# A nanobody against a ribonuclease P protein

The target is the ribonuclease P protein component from Croceimicrobium, and the binder is a 125-residue nanobody.

Target sequence: MDQSFPQNERLKSPQRISEIYTSGTKLKHSFFLLFYLAGEEEQSRIAFAVPKRKIASAVGRNRIKRKLREIYRLHKEALPQEAPQDFILLYLGAADADYQKLEKAYLKLWEKWHNAPKV

Starting design: QVQLVETGGGLVQTGGSLRLSCKASGRGFVIIAMGWFRQAPGKERDFVAKIFWYGNDTTYADSVKGRFTISRDNASNMVYLLMNNLKPEDTAVYYCAADGFDISDPDIDLLEEYWGQGTQVTVSS

Structure prediction before any mutation:
Amino acid sequence: MDQSFPQNERLKSPQRISEIYTSGTKLKHSFFLLFYLAGEEEQSRIAFAVPKRKIASAVGRNRIKRKLREIYRLHKEALPQEAPQDFILLYLGAADADYQKLEKAYLKLWEKWHNAPKV
Amino acid sequence: QVQLVETGGGLVQTGGSLRLSCKASGRGFVIIAMGWFRQAPGKERDFVAKIFWYGNDTTYADSVKGRFTISRDNASNMVYLLMNNLKPEDTAVYYCAADGFDISDPDIDLLEEYWGQGTQVTVSS
Repeated sequence: MDQSFPQNERLKSPQRISEIYTSGTKLKHSFFLLFYLAGEEEQSRIAFAVPKRKIASAVGRNRIKRKLREIYRLHKEALPQEAPQDFILLYLGAADADYQKLEKAYLKLWEKWHNAPKV
Repeated sequence: QVQLVETGGGLVQTGGSLRLSCKASGRGFVIIAMGWFRQAPGKERDFVAKIFWYGNDTTYADSVKGRFTISRDNASNMVYLLMNNLKPEDTAVYYCAADGFDISDPDIDLLEEYWGQGTQVTVSS
């Protein structure tokens, strides 16, 4: 199982991020809000957003982002496998969130994505 | 820029009801959540209720649970606070607030907070 987070899986374009926030489909679970659009590339891409207003400390934000990237790397099969998507995962929780709480909510989010009503 | 405008405040007797409304207007902004805060004279601004713009999640301060109901209409960019069984201690200026992103800002982590001007609610004994 590939457990890396290479550049082609990273969503970085400011213009694309703006488009996803504006026009993307939204899905909420616990302290996560997921934005997504059909992908522009053949590989799905993801960005992790941790709002400065929710977690003022840069150290705190980076700790959450590291945990989320680790969860992503270990659970790539949880993401959609059908067609490429571009995702923004917005974290709205506390700076000291437990890794297991993050992991449980993350996996449940993707379960909800797969089970969402079509059209 | 987004602007928040509250309406529906006024004077009401103990046990009465009011419905506050807040309209969010503007361009280049994506709403994530809206809510209500209140500030009584000589007190700090206190949380009342919040509703997420996507999904069905709501949160209430303990002091208003069972009496106040927050709701939204995404099509009109409106949030509402139905206040039932009002008490004198509910007297305050009520502020509409919103969390959102300015879509012209490249900073993915910049979630902004916007406030209305407030509307007075006075509950007489």

Numbering runs sequentially along each chain, without an antibody scheme. The binder's CDR1 and CDR2 loops lie against target strands carrying Lys26, Lys28, Leu33 and Phe35. Its CDR3 reaches from the target helix bearing Tyr21 to a positively charged target loop containing Lys52, Arg53 and Lys54.

Every structure and binding change here is computed, not measured. Each variant is compared with the parent sequence, the best design up to that point.

## The strands and the charged loop

Binder Ile32 rests on target Leu33 and Phe35, and binder Tyr54 on target Lys26 and Leu33. Is binding lost with I32L+Y54E? Yes, predicted binding declines. No reliable pose emerges, but glutamate may be a poor substitute for a ring covering leucine.

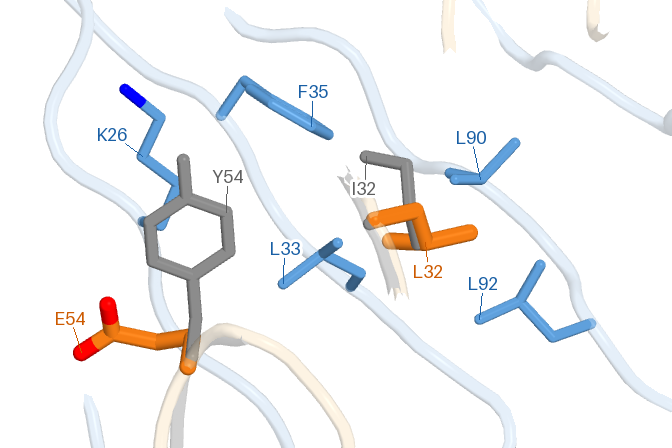
I32L+Y54E overlaid on the parent's pose near target Lys26, Leu33 and Phe35, with old side chains gray, new ones orange and target residues blue. Only one of the repeated predictions is pictured each time, with dashes for its possible hydrogen bonds; the discussion ignores those that don't recur across predictions.

Binder Val30 touches target Tyr21, while binder Leu111 lies against target Pro51 and Lys54 and hydrogen-bonds through its backbone to target Arg53. Does V30T+L111W improve affinity? No, predicted affinity is poorer. The placement is uncertain, though tryptophan could crowd the loop.

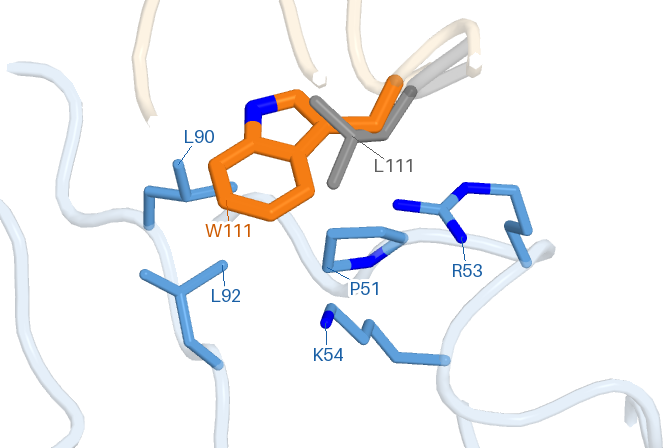
L111W overlaid on the parent's pose near target Pro51, Arg53 and Lys54.

Binder Asp99 forms salt bridges with target Arg53 and Lys54, and binder Glu112 grazes that arginine. Does D99E+E112Y hurt binding? No, it is predicted to help, and this variant becomes the parent. Glu99 pairs with target Lys54, Tyr112 finds no steady partner, and binder Ile108 gains contact with target Ala47. The longer acid may let CDR3 settle better, but neither replacement is isolated.

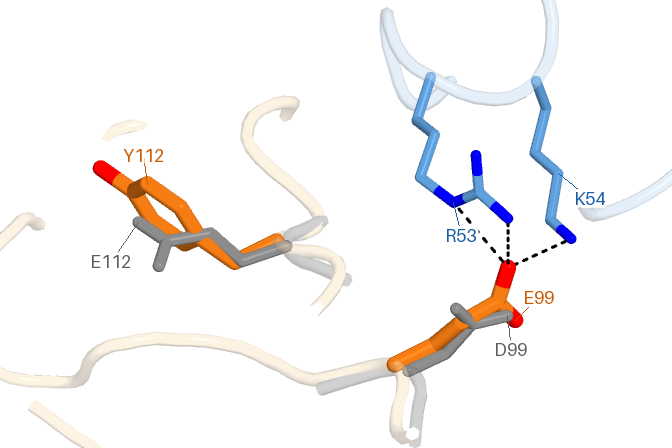
D99E+E112Y beside target Arg53 and Lys54.

Binder Asp57 in CDR2 pairs with target Lys28, and binder Leu111 sits on target Pro51 and Lys54. Is binding lost with D57Q+L111M? Yes, modelled binding falls sharply, with no dependable pose. Glutamine cannot form a salt bridge, and flexible methionine may fit less snugly than leucine.

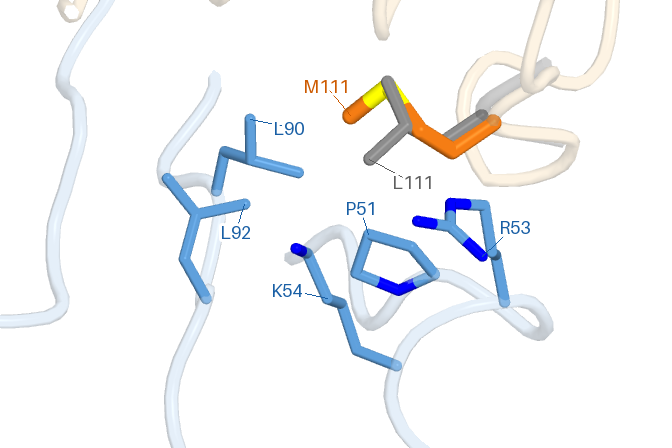
L111M overlaid on the parent's pose near target Pro51, Arg53 and Lys54.

Does Y54W+E99A improve affinity by replacing the binder's ring on target Lys26 and Leu33 and its acid at target Lys54? No, predicted affinity is far poorer. The complex cannot be placed confidently. Losing a negative charge beside the positive loop is a plausible cause, as is the larger ring.

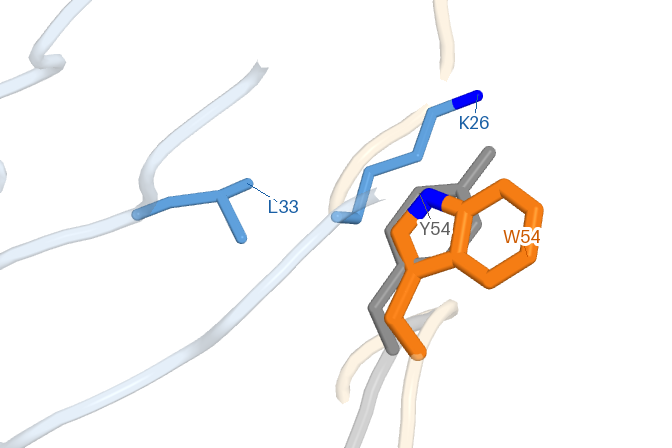
Y54W overlaid on the parent's pose near target Lys26 and Leu33.

Binder Ile32 now touches target Leu33 and Leu92, and binder Leu111 still meets target Pro51 and Lys54. Does I32F+L111H hurt binding? Yes, badly, according to the prediction. No trustworthy pose results, but rigid rings may fit poorly where branched aliphatic side chains sat.

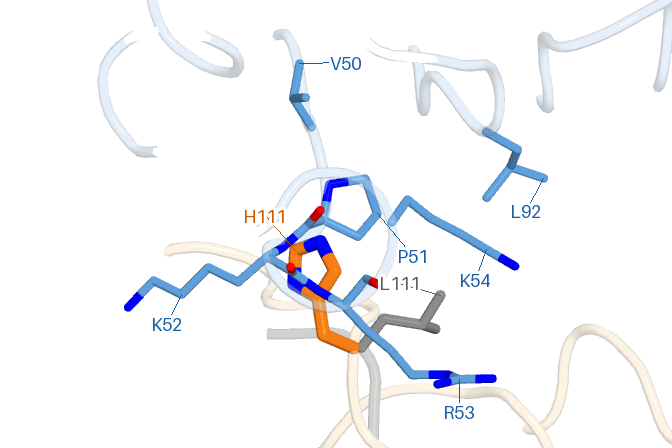
L111H overlaid on the parent's pose along the target loop from Val50 to Lys54.

Is binding lost with D57N+E113A, which removes the binder's salt bridges to target Lys28 and Arg53? Yes, predicted binding drops steeply and the pose is unresolved. Either loss could matter, although both variants that neutralize binder Asp57 fare very poorly.

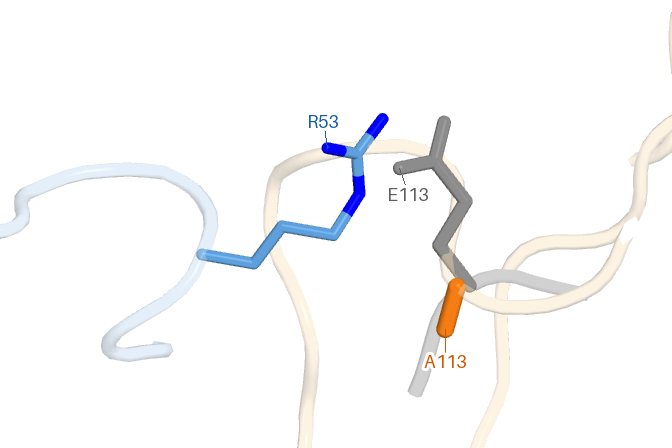
E113A overlaid on the parent's pose beside target Arg53.

## CDR3 along the helix and loop

Binder Phe101 contacts target Tyr21 and Leu90, and the backbone of binder Ile103 hydrogen-bonds to target Ser18. Does F101I+I103T improve affinity? Yes, predicted affinity is better, and both replacements are kept. Ile101 meets target Tyr21 and Phe35, while Thr103 retains the backbone bond and touches target Tyr21 and Thr22. The smaller pair may fit around the tyrosine more closely, although binder Ile108 leaves target Ala47.

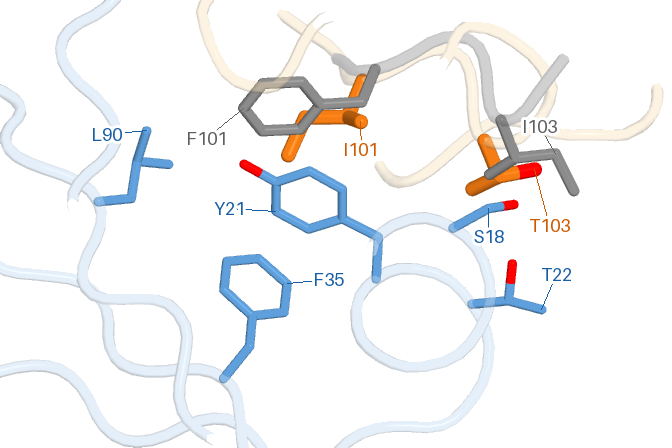
F101I+I103T among target Ser18, Tyr21, Thr22, Phe35 and Leu90.

Binder Ile32 touches target Leu92, binder Ile101 meets target Tyr21 and Phe35, and binder Ser104 brushes target Ser18. Does I32Q+I101T+S104G hurt binding? Yes, the model predicts a large loss and offers no firm pose. Polar side chains probably suit this hydrophobic surface poorly, and glycine may loosen CDR3.

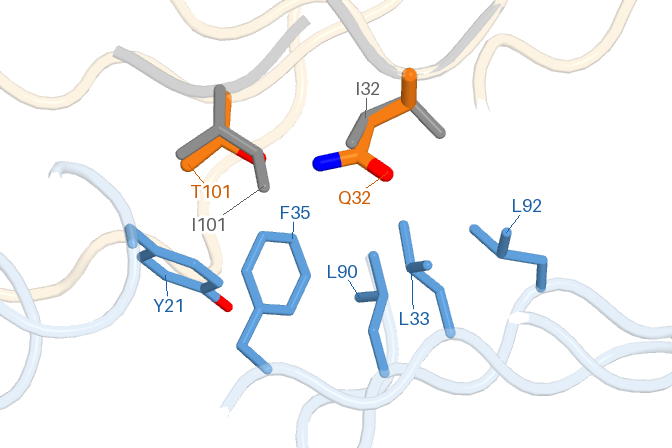
I32Q+I101T overlaid on the parent's pose near target Tyr21, Phe35 and Leu92.

Binder Leu110 only skims target Lys52. Is binding lost with L110N? No, predicted binding improves, and the replacement carries forward. Asn110 also just skims the lysine, and binder Pro106 loses contact with target Pro14, so the contacts do not explain the gain. A polar residue may simply suit a little-buried position.

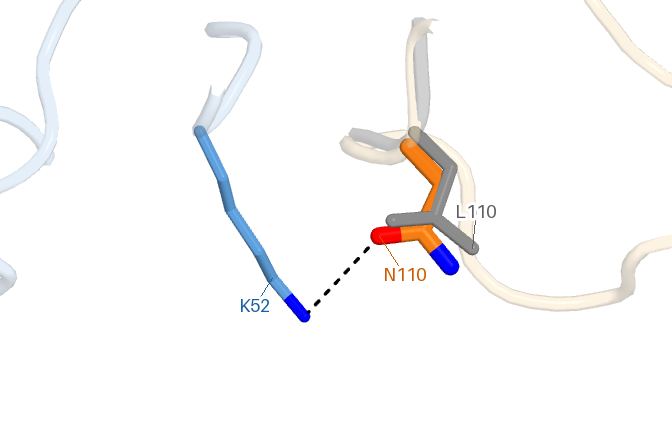
L110N beside target Lys52.

## CDR2 and the target's backbone

Binder Gly55 lies just within reach of target Lys28. Binder Asp109 hydrogen-bonds to the backbone of target Val50 and Lys52 and forms a salt bridge with target Lys65. Does G55W+D109Y improve affinity? No, computed affinity is much poorer. Trp55 spreads over target Lys26, Leu27, Lys28 and Leu33, but Tyr109 merely rests on target Ala49. Binder Ile32, Tyr54 and Ile108 also lose contacts. The added packing apparently cannot offset these losses and the missing polar bonds.

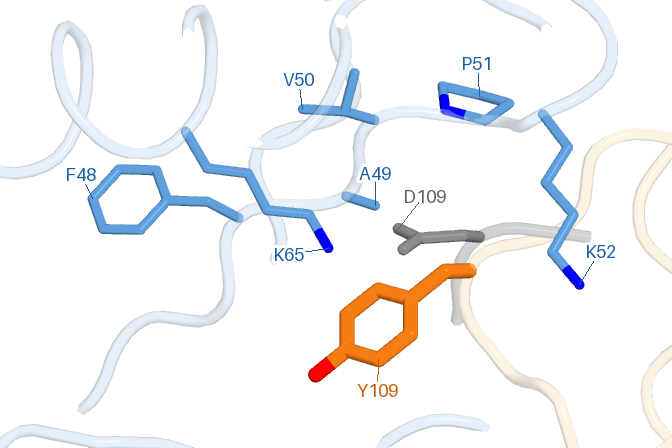
D109Y near target Ala49, Val50, Lys52 and Lys65.

Binder Phe52 lies on target Lys28 and Leu92, and binder Asp109 holds the target's loop backbone and Lys65. Does F52L+D109Y hurt binding? Yes, the predicted damage is large. The binder shifts pose: Leu52 meets target Thr22, and Tyr109 touches target Ala47 and bonds to the backbone of target Leu11, Phe48 and Val50. This suggests the original residues help fix the binder's orientation.

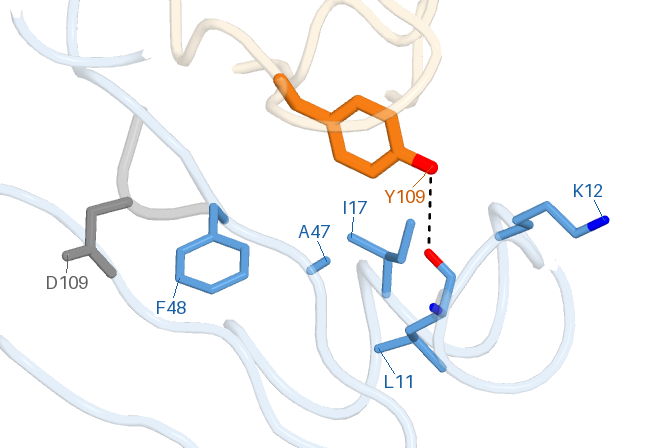
D109Y near target Leu11, Ala47 and Phe48, with the old binder overlaid on the new pose.

Binder Phe52 covers target Lys28 and Leu92, binder Tyr54 covers target Lys26 and Leu33, and binder Glu99 now pairs with target Arg53 and Lys54. Is binding lost with F52M+Y54H+E99D? Yes, predicted binding declines. His54 and Asp99 keep the same partners, whereas Met52 only grazes target Leu92. The lost aromatic packing is a likely contributor.

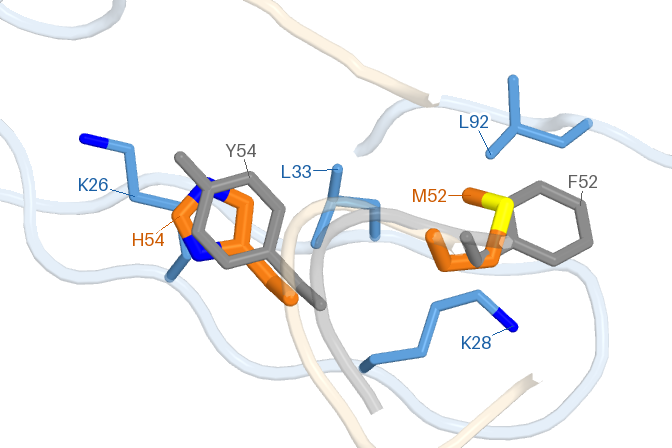
F52M+Y54H near target Lys26, Lys28, Leu33 and Leu92.

Does G55P, at the binder glycine that brushes target Lys28, improve affinity? No, expected affinity is poorer. Pro55 packs against the lysine, but binder Ile32 loses target Leu92 and binder Tyr54 loses target Leu33. The tryptophan variant loses these contacts too, suggesting that glycine's small size or flexibility lets its neighbours seat properly.

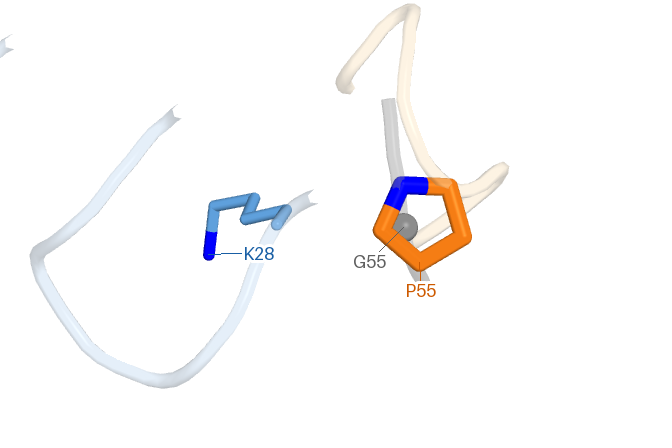
G55P beside target Lys28.

## Packing and charge across CDR3

Binder Ile101 meets target Tyr21 and Phe35, binder Asp107 pairs with target Lys52, and binder Leu111 lies on target Pro51, Arg53 and Lys54. Does I101T+D107Y+L111W hurt binding? Yes, predicted binding suffers greatly, with no credible pose. Lost hydrophobic surface, lost charge and added bulk could all contribute.

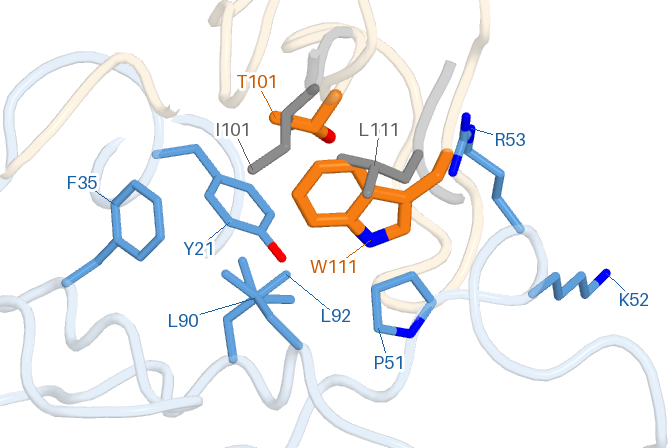
I101T+L111W near target Tyr21, Phe35, Pro51 and Arg53.

Binder Thr103 touches target Tyr21 and bonds through its backbone to target Ser18, while binder Asn110 skims target Lys52. Is binding lost with T103S+N110E? Yes, modelled binding declines. Ser103 keeps the backbone bond and adds a hydrogen bond to target Thr22, and Glu110 forms a salt bridge with target Lys52. However, the packing on target Tyr21 disappears with threonine's methyl group, which may outweigh the polar gains.

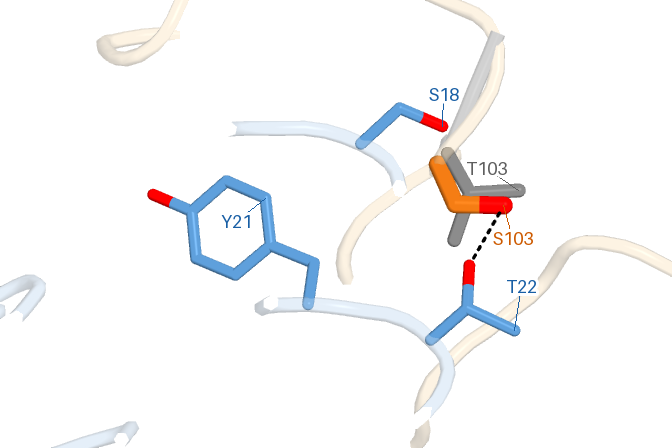
T103S near target Ser18, Tyr21 and Thr22.

Binder Gly100 and Asp105 have no steady target partners, while binder Glu113 packs and pairs with target Arg53. Does G100A+D105I+E113G improve affinity? Yes, predicted affinity is better, making this the parent. Ala100 and Ile105 still lack steady partners, and Gly113 only brushes the arginine, which binder Glu99 now packs against. Binder Asp109 moves from target Val50 to target Pro51 and gains a hydrogen bond to the backbone of target Lys52, while binder Asp107 loses its salt bridge. CDR3 may be settling into a better shape. The salt bridge from binder position 113 appears dispensable here, which points toward D57N in the earlier D57N+E113A loss.

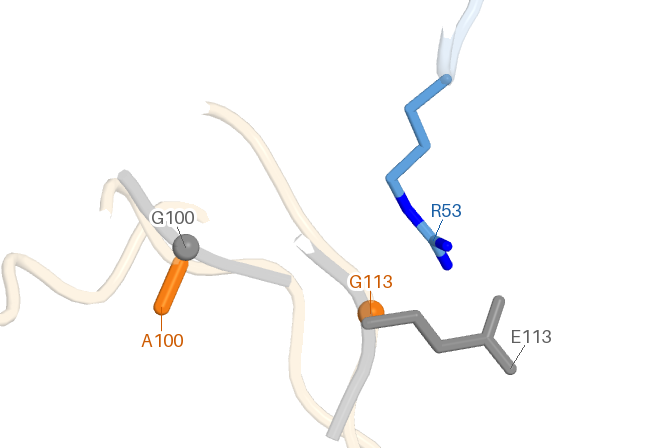
G100A+E113G with target Arg53.

Binder Ile108 nestles among target Ile17, Tyr21, Ala47, Ala49 and Ile88. Binder Leu111 lies on target Pro51, Arg53 and Lys54, and binder Gly113 brushes that arginine. Does I108Y+L111Q+G113W hurt binding? Yes, a large loss is predicted. Tyr108 keeps a backbone bond to target Tyr21 but packs only on target Ala49, and Gln111 retains only target Pro51. Trp113 lies against target Arg53, which binder Glu99 releases. Tyrosine is probably too large for the hydrophobic pocket, though the other replacements may share the blame.

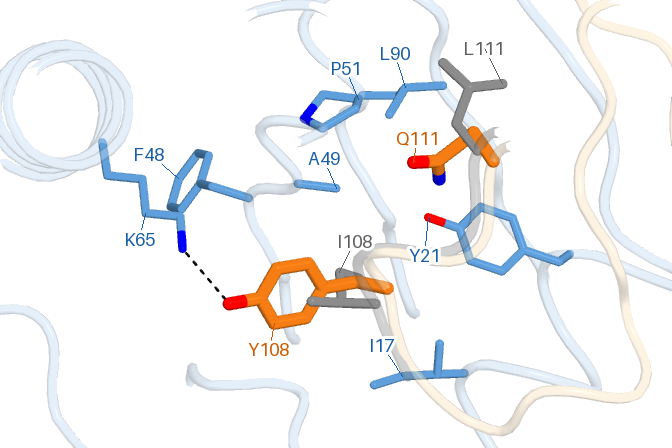
I108Y+L111Q near target Ile17, Tyr21, Ala49 and Pro51.

## What this target wants

The best design carries D99E+G100A+F101I+I103T+D105I+L110N+E112Y+E113G, all in CDR3. It is predicted to bind far better than the starting design, with a confidently modelled interface.

Final design: QVQLVETGGGLVQTGGSLRLSCKASGRGFVIIAMGWFRQAPGKERDFVAKIFWYGNDTTYADSVKGRFTISRDNASNMVYLLMNNLKPEDTAVYYCAAEAIDTSIPDIDNLYGYWGQGTQVTVSS

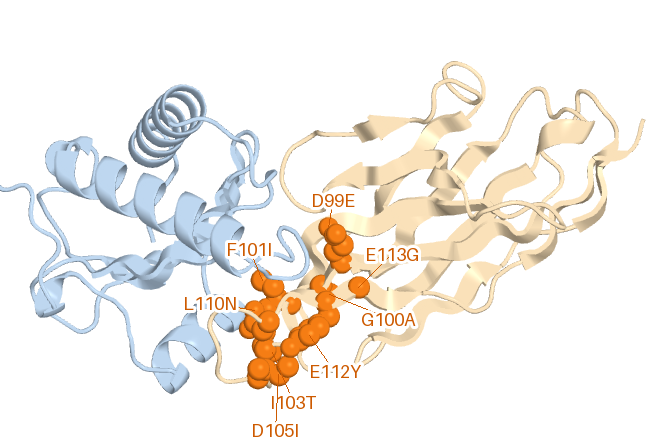
The final complex, with the target pale blue, the binder pale orange and side chains that differ from the start as orange spheres.

The predictions favor compact, branched side chains on the target's hydrophobic surface. Binder Ile108 fills the pocket beside target Tyr21, binder Ile101 and Thr103 pack on that tyrosine, and binder Leu111 lies along the charged loop. Over the target's strands, they favor binder Ile32, the aromatic Phe52 and Tyr54, and glycine at 55.

They also favor acids at particular binder positions: Asp57 for target Lys28, Glu99 for target Arg53 and Lys54, and Asp109 for the loop backbone. At binder position 110, asparagine is preferred to leucine.

The predictions discourage removing those acids, putting rings or polar groups at binder positions 32, 108 and 111, making 101 polar, or adding contacts at the expense of existing packing. Most replacements are tested in combination, so only the preferences at binder positions 55 and 110 rest on single changes.